# Mutating a nanobody against a sigma-70 region 2 domain

The target is an RNA polymerase sigma-70 region 2 domain-containing protein from the FCB group.

Target sequence: MPIMELISFARSGDQEAFTSLMRSHEGGIQSFCRRFTKKPDDAEDLVLETFVEAYLKLNQLRNSEAIAHWLRSIARNLCRSWYRKQRMGSPSFSSDP

Starting nanobody, numbered sequentially along the chain: QVQLVESGGGLVQAGGSLRLSCAASGYIDLAGVIGWFRQAPGKEREGVAAMFGILDRPLYADSVKGRFTISRDKGKNTVYLQMDSLKPEDTATYYCAAGLFRGRRVNWDQWGQGTQVTVSS

Predicted starting complex, target first:
Amino acid sequence: MPIMELISFARSGDQEAFTSLMRSHEGGIQSFCRRFTKKPDDAEDLVLETFVEAYLKLNQLRNSEAIAHWLRSIARNLCRSWYRKQRMGSPSFSSDP
Amino acid sequence: QVQLVESGGGLVQAGGSLRLSCAASGYIDLAGVIGWFRQAPGKEREGVAAMFGILDRPLYADSVKGRFTISRDKGKNTVYLQMDSLKPEDTATYYCAAGLFRGRRVNWDQWGQGTQVTVSS
Repeated sequence: MPIMELISFARSGDQEAFTSLMRSHEGGIQSFCRRFTKKPDDAEDLVLETFVEAYLKLNQLRNSEAIAHWLRSIARNLCRSWYRKQRMGSPSFSSDP
Repeated sequence: QVQLVESGGGLVQAGGSLRLSCAASGYIDLAGVIGWFRQAPGKEREGVAAMFGILDRPLYADSVKGRFTISRDKGKNTVYLQMDSLKPEDTATYYCAAGLFRGRRVNWDQWGQGTQVTVSS
């Protein structure tokens, strides 16, 4: 499927289209996040957080051709925040608000 | 708002298997997480496994890694916990929970009624 159609479907709420879009960028974002982390599990958490932020902010992407750069920008901000704060916690099993 | 219904609990001998189901009666967002918690009498409730909507990424507590497998059906309205190589220590009430992943946390604000799992020696 062409990337432009995939982005269009994702913006309209098609979750399978969004998942496909993120899978196509996962390797690049993972490689980027690994530059900032000591453990692979920390990089995986940052990739997950990047894609959640992208999902929530997809309406802010104005140029569909810039999606790879936009995703990296989100990841960069999250990785820098993670590095500065020395990881605040895993996205795992805390039930504490 | 989603409602969660657990099923599949029961009595099993150590080394046996059970499969728990969590049926969701609402829409689960990609930022959503469905997970399993358990609580034994007199103990704190603890996380067991979770499934993130983004990329269907699973997470497991160290105590169950390699023995339990979380999965989701094709419609993504039902999450399963396959529990193999069960031990008496796994005896607990198992709860399905759901929440949204934001700010590196899951806000677990929806909970099922629980299903009892008892593992006899």

Every structure and binding effect described here comes from computation, not experiment.

## CDR1 and CDR2 against the target's helices

Step 1. How is the predicted favourability of binding affected by phenylalanine in place of Leu30 and methionine in place of Ile54?

Result: It goes down. In the incumbent, here the starting design, CDR1's Leu30 rests on target Gln15, Phe18 and Tyr55, and CDR2's Ile54 on target Phe18, Leu48, Phe51 and Val52. The variant cannot be placed reliably. Both replacements are hydrophobic, so shape may matter here.

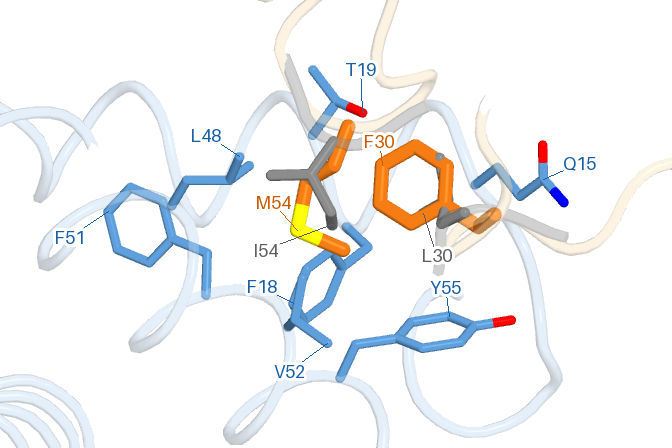
Positions 30 and 54 changed to phenylalanine and methionine near target Phe18, Phe51 and Tyr55, with old side chains gray, new ones orange and target residues blue. In every panel, a dashed line is a polar contact in that particular model; a bond that most other predictions lack is treated as absent in the text.

Step 2. Compare the incumbent with a variant carrying serine in place of both Asp29 and CDR3's Val106: which is predicted to bind more tightly?

Result: Neither; they look equivalent, and the incumbent stays. Asp29's hydrogen bond to target Tyr55 goes, but binder Tyr27 forms one instead, perhaps compensating. Ser106 only grazes the target, where valine had no lasting contact.

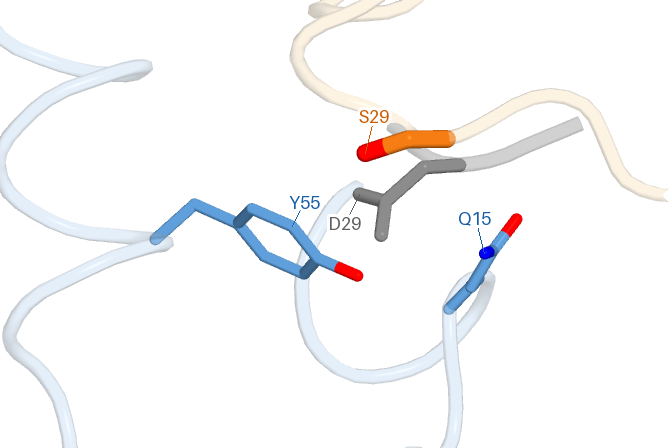
Serine in place of Asp29, beside target Gln15 and Tyr55.

Step 3. With leucine in place of Phe52 and glutamine in place of Arg57, would modelled binding be weaker or stronger?

Result: Weaker, most likely. In CDR2, Phe52 lay against target Leu48 and Pro91, while Arg57 formed a salt bridge with target Asp45, which neutral glutamine cannot do. The new binding position is uncertain.

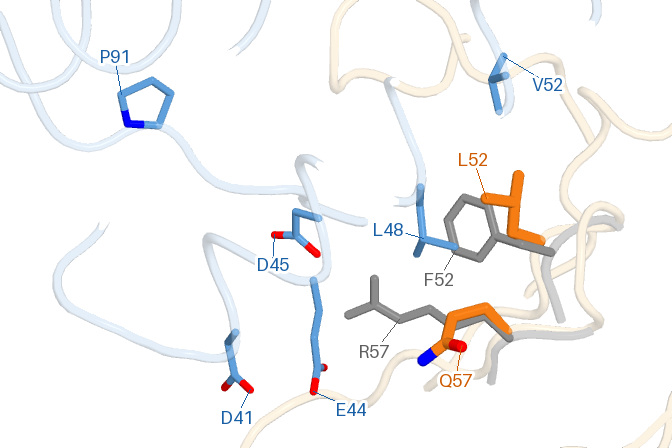
Leucine at 52 and glutamine at 57, with target Glu44, Asp45, Leu48 and Pro91.

Step 4. True or false: with tyrosine in place of Phe52 and tryptophan in place of Leu59, predicted binding falls below the incumbent's.

Result: False; it improves, and both mutations carry forward. Tyr52 keeps a ring against target Leu48 and trades target Pro91 for Phe93. Where Leu59 skimmed the target's terminal loop, the larger Trp59 rests on its Ser94. Either could explain the gain.

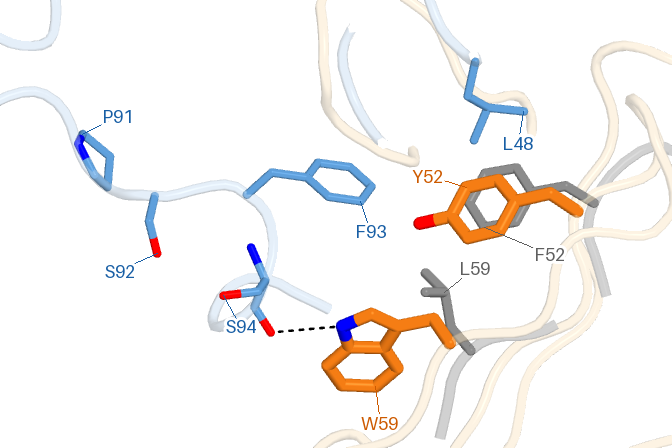
Tyrosine at 52 and tryptophan at 59, with target Leu48, Phe93 and Ser94.

## CDR2 and CDR3 near the acidic patch

Step 5. Do isoleucine in place of Leu55 and histidine in place of Arg57 damage the modelled interface?

Result: No, binding likely holds, and the incumbent remains. Ile55 retains leucine's contacts with target Arg23, Glu26 and Phe51, adding Leu48 and a backbone hydrogen bond to Arg23. His57 touches target Glu44 and Leu48 but lacks arginine's salt bridges to Glu44 and Asp45. Gains and losses may cancel.

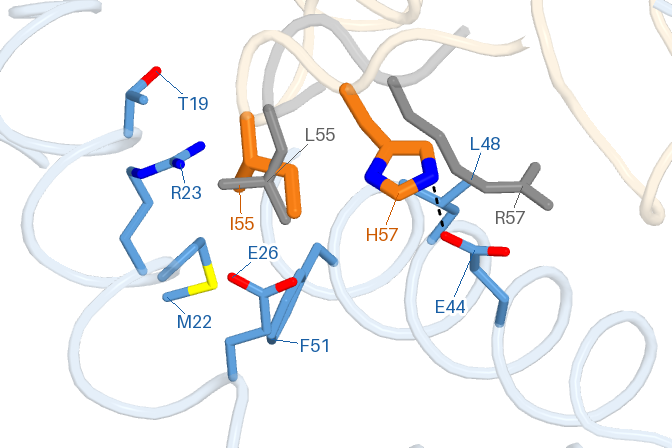
Isoleucine at 55 and histidine at 57, with target Arg23, Glu44, Leu48 and Phe51.

Step 6. How does threonine in place of both Leu55 and Arg57 affect the computed favourability of binding?

Result: It drops sharply, and no dependable binding arrangement emerges. Short, polar threonine offers neither leucine's hydrophobic reach toward target Phe51 nor arginine's charge for target Glu44 and Asp45.

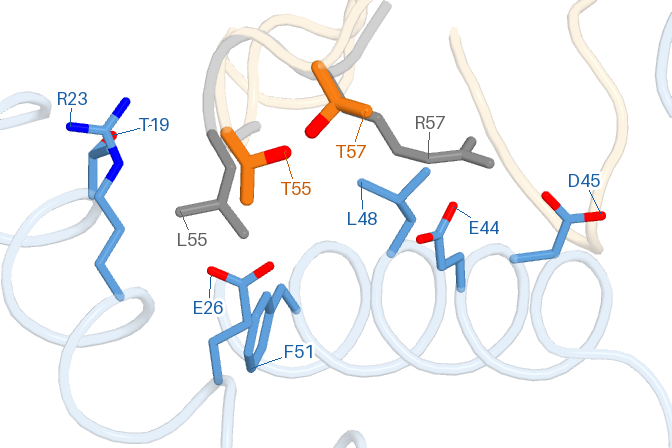
Threonines at 55 and 57, with target Glu44, Asp45 and Phe51.

Step 7. Which is expected to bind more tightly, the incumbent or a variant with isoleucine in place of Leu55 and arginine in place of Gly103?

Result: The variant, which becomes the incumbent. Ile55 again gains target Leu48 and the backbone bond to Arg23, while binder Ile54 gains target Thr19 and Tyr55 but leaves Leu48. In CDR3, Arg103 makes a backbone hydrogen bond to target Glu49, which glycine only brushed. Unlike step 5, this keeps Arg57 and adds positive charge near an acidic surface; either might help.

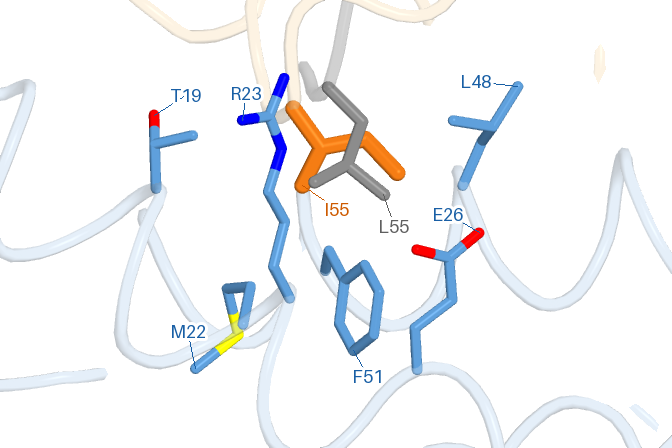
Isoleucine in place of Leu55, with target Arg23, Leu48 and Phe51.

Step 8. Would isoleucine in place of Tyr52 and arginine in place of Trp108 make predicted binding weaker or stronger?

Result: Much weaker, most likely. Tyr52 covered target Leu48, and CDR3's Trp108 lay on target Pro97. Both broad aromatic faces are gone, and the complex cannot be modelled with confidence.

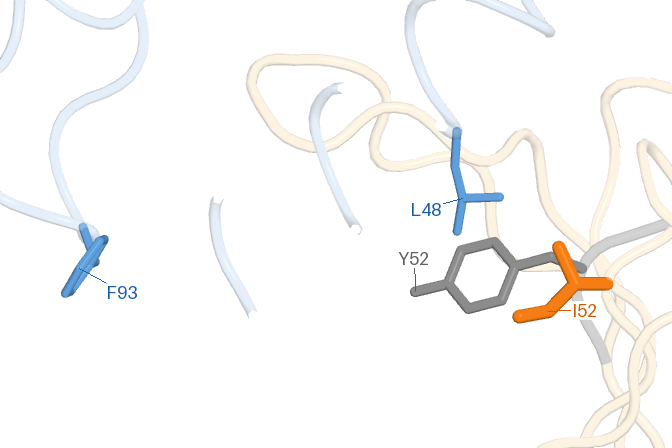
Isoleucine in place of Tyr52, with target Leu48 and Phe93.

## The hydrophobic patch and its borders

Step 9. True or false: with threonine in place of Ile55 and glycine in place of Asp56, predicted binding no longer matches the incumbent's.

Result: True, it is far poorer. The binder shifts, and Thr55 meets target Glu44 instead of Arg23, Leu48 and Phe51. Gly56 loses aspartate's faint touch on target Arg23, and binder Arg57 loses a salt bridge to target Glu26. A smaller side chain and a more flexible backbone may unsettle CDR2.

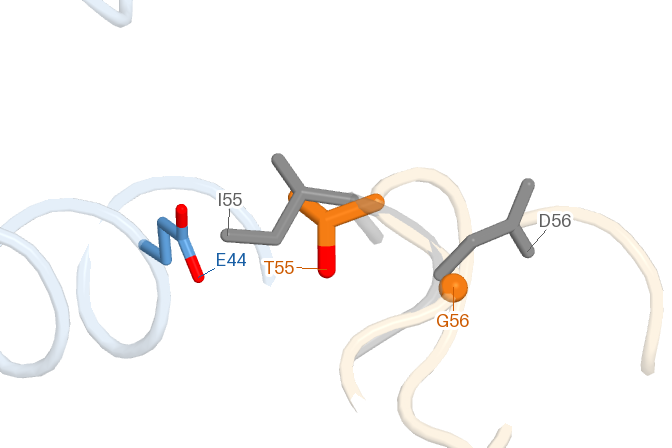
Threonine at 55 and glycine at 56, with target Glu44 and the old binder overlaid on the new pose.

Step 10. Is the modelled interface harmed by glycine in place of Ile54 and methionine in place of Phe101?

Result: Yes, binding likely suffers badly, with no reliable placement. Glycine removes the side chain that sat among target Phe18, Phe51, Val52 and Tyr55. In CDR3, flexible methionine replaces the ring that lay across target Leu48 and Glu49.

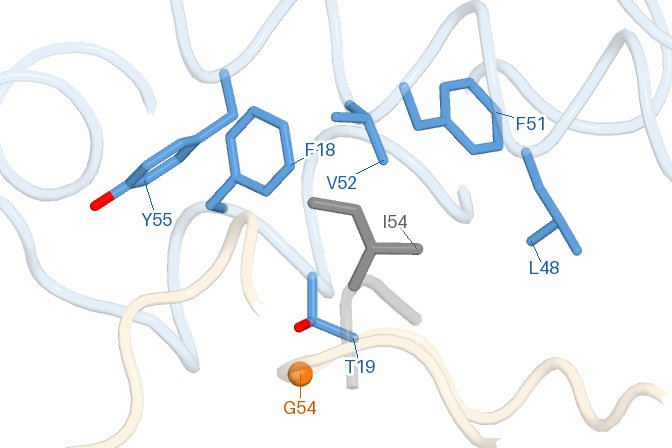
Glycine in place of Ile54, with target Phe18, Phe51, Val52 and Tyr55.

Step 11. What happens to the predicted favourability of binding with threonine in place of Ile55 and valine in place of Phe101?

Result: It falls steeply, leaving the binder's position unclear. Both old side chains touched target Leu48, and smaller ones would probably cover it less well. Threonine at 55 has fared badly each time, though never tested alone.

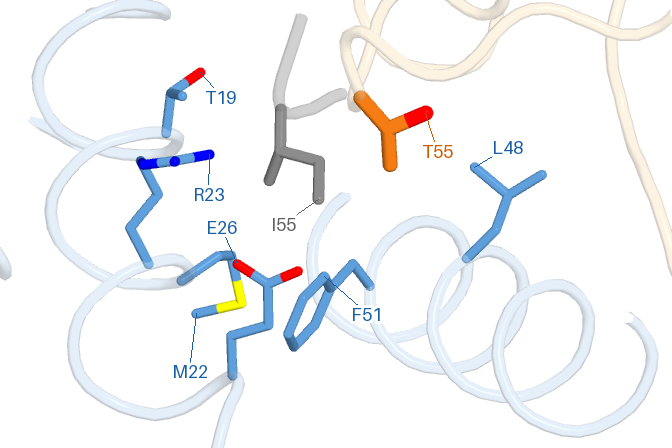
Threonine in place of Ile55, with target Arg23, Leu48 and Phe51.

Step 12. Compare the incumbent with a variant carrying leucine in place of Ile28 and phenylalanine in place of Ile54: which binds more tightly in the model?

Result: The incumbent, by far. CDR1's residue 28 hardly reaches target Gln15 either way. Phe54 keeps target Phe51 but exchanges Phe18, Val52 and Tyr55 for Met22 and Arg23, suggesting that the ring does not fit isoleucine's niche.

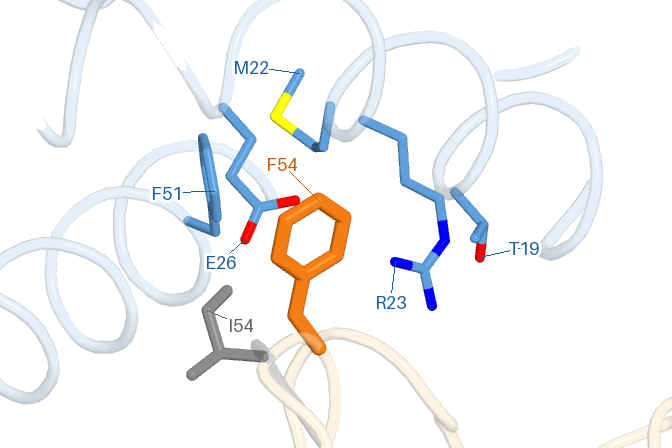
Phenylalanine in place of Ile54, with target Met22, Arg23 and Phe51 and the old binder overlaid on the new pose.

Step 13. With threonine in place of Leu30 and glutamine in place of Arg57, is binding expected to be weaker or stronger?

Result: Considerably weaker. Thr30 keeps leucine's partners and even adds a hydrogen bond to target Gln15. Gln57 still touches target Leu48 but forfeits the salt bridges to Glu26 and Glu44. Lost charge is a plausible cause, though a polar group beside target Phe18 may also cost something.

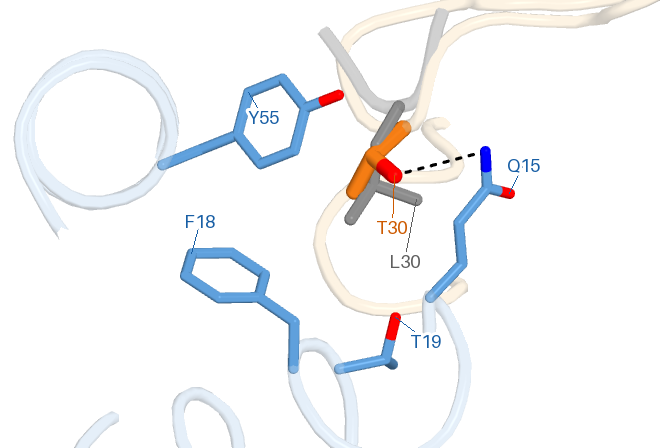
Threonine in place of Leu30, with target Gln15, Phe18 and Tyr55.

Step 14. True or false: threonine in place of Ile28 and isoleucine in place of Phe101 leave predicted binding worse than the incumbent's.

Result: True, much worse. Thr28 turns a glancing contact with target Gln15 into a backbone hydrogen bond, but Ile101 leaves target Leu48 and Glu49 for Val52 and Phe93. The new contacts apparently do not repay the lost ones.

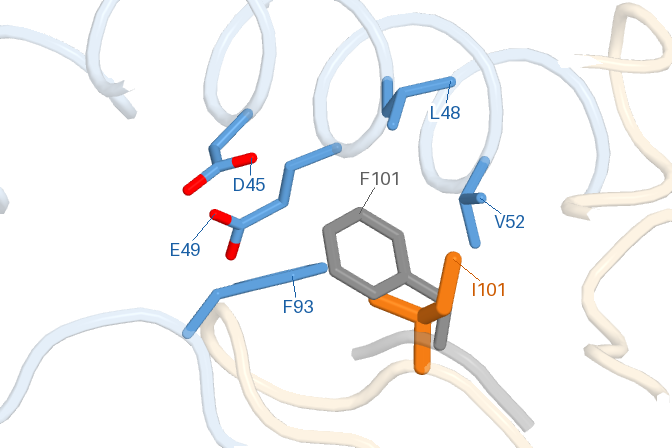
Isoleucine in place of Phe101, with target Leu48, Glu49, Val52 and Phe93.

## The rim and centre of the interface

Step 15. Would valine in place of Tyr52 and tyrosine in place of Trp59 damage the computed interface?

Result: Yes, probably severely, and no trustworthy arrangement is found. Trp59 was only skimming target Ser94 and Ser95, whereas Tyr52 rested on target Leu48. Together with steps 3 and 8, this hints that position 52 needs a ring.

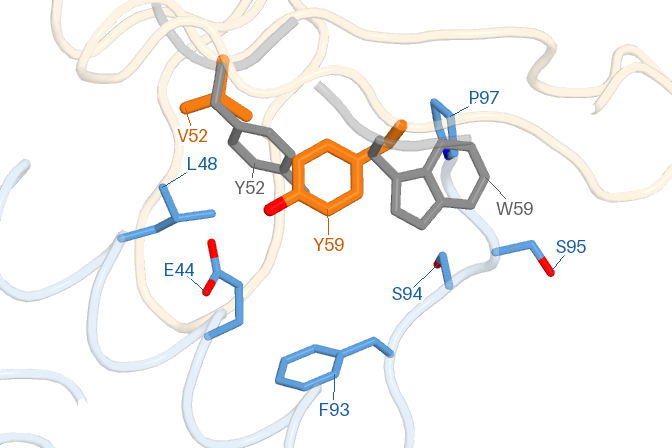
Valine at 52 and tyrosine at 59, with target Leu48, Ser94 and Ser95.

Step 16. How is the predicted favourability of binding affected by methionine in place of Ile28 and leucine in place of Gly53?

Result: It goes up, and both mutations join the incumbent. Before and after, residue 28 just grazes target Gln15, and CDR2's residue 53 target Thr19. The contacts do not explain the gain.

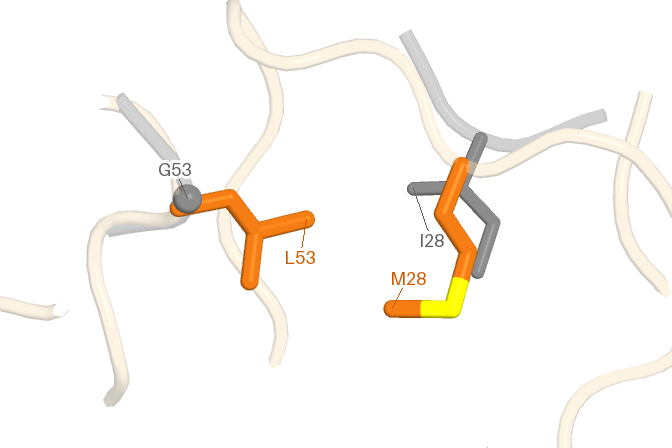
Methionine at 28 and leucine at 53, with no target residue close enough to be drawn.

Step 17. Which should bind more tightly in the model, the incumbent or a variant with proline in place of Asp29 and tryptophan in place of Phe101?

Result: The incumbent. Residue 29 stays marginal near target Tyr55, while Trp101 touches target Val52 instead of Leu48 and Glu49. An aromatic ring may not suffice if it sits differently, though proline could also strain CDR1.

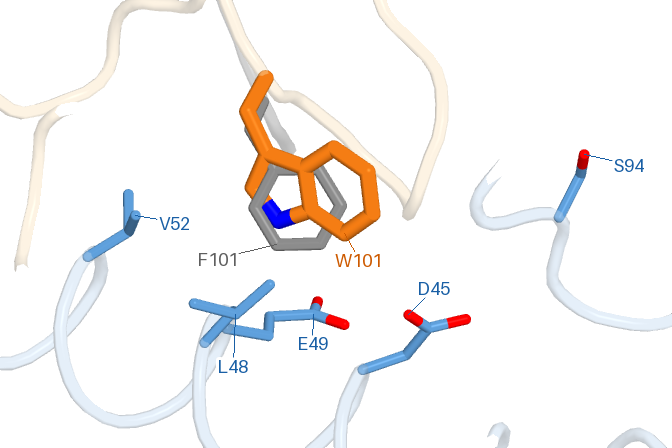
Tryptophan in place of Phe101, with target Leu48, Glu49 and Val52.

Step 18. Would leucine in place of Asp29 and glutamate in place of Ile54 weaken or strengthen predicted binding?

Result: They most likely weaken it greatly, and the binder's placement becomes doubtful. Asp29 scarcely met target Tyr55. Glutamate at 54 would put a charge among target Phe18, Phe51 and Val52, where shedding its water should be costly.

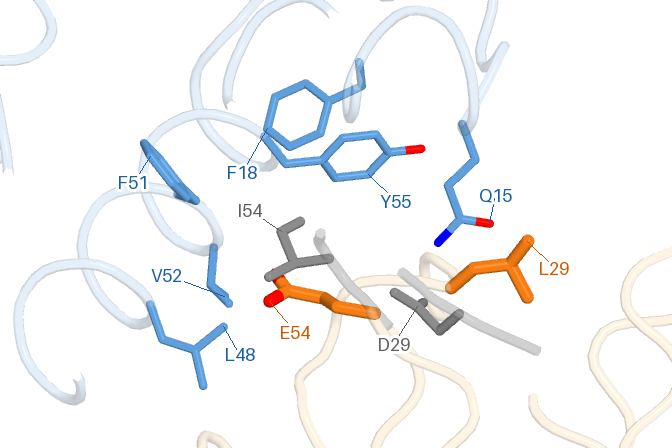
Leucine at 29 and glutamate at 54, with target Phe18, Phe51, Val52 and Tyr55.

Step 19. True or false: with isoleucine in place of Leu30 and threonine in place of Ile54, modelled binding falls short of the incumbent's.

Result: True, by a wide margin. Ile30 preserves leucine's contacts. Thr54 keeps target Phe51 and the backbone bond to Thr19 but loses Phe18, Val52 and Tyr55, making it the likelier cause.

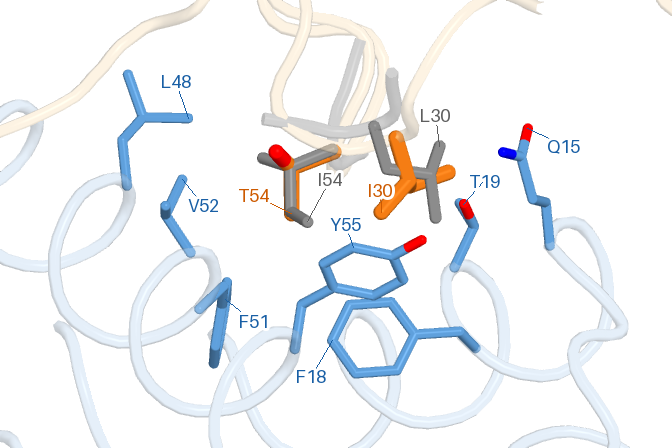
Isoleucine at 30 and threonine at 54, with target Phe18, Thr19, Phe51 and Tyr55.

## What the target wants from a binder

The best design comes from step 16 and carries Met28, Tyr52, Leu53, Ile55, Trp59 and Arg103. It is predicted to bind far better than the start, with moderate confidence in its interface.

Final sequence: QVQLVESGGGLVQAGGSLRLSCAASGYMDLAGVIGWFRQAPGKEREGVAAMYLIIDRPWYADSVKGRFTISRDKGKNTVYLQMDSLKPEDTATYYCAAGLFRRRRVNWDQWGQGTQVTVSS

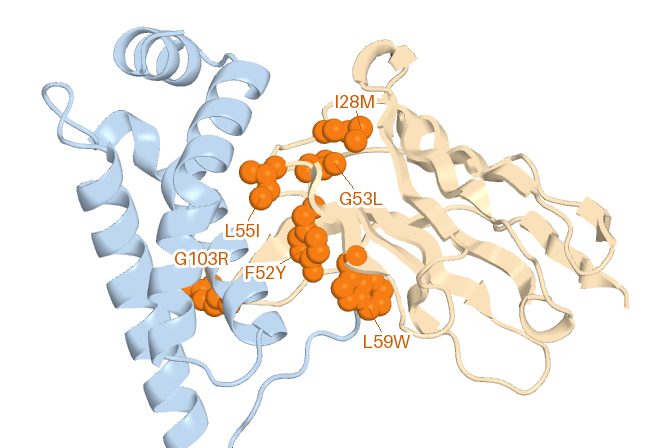
The final complex, with the target pale blue, the binder pale orange and the side chains that differ from the start as orange spheres.

Because mutations came in pairs, each position's preference is an inference. The predictions favor a closely fitted hydrophobic centre: binder Ile54 among target Phe18, Phe51, Val52 and Tyr55, flanked by Leu30 and by isoleucine or leucine at 55. Around target Leu48, they favor tyrosine or phenylalanine at binder position 52 and phenylalanine at 101.

Along the acidic border, they favor positive charge. In the final model, binder Arg57 pairs with target Glu26 and Glu44, and the unmutated Arg104 with target Asp42 and Asp45. Binder Trp59 and Trp108 rest on target Pro97.

The predictions argue against resizing Ile54 or making it polar, against threonine at 55, against replacing the rings at 52 and 101 with non-aromatic side chains, and against glutamine or threonine at 57. An extra hydrogen bond at the rim does not appear to make up for such losses.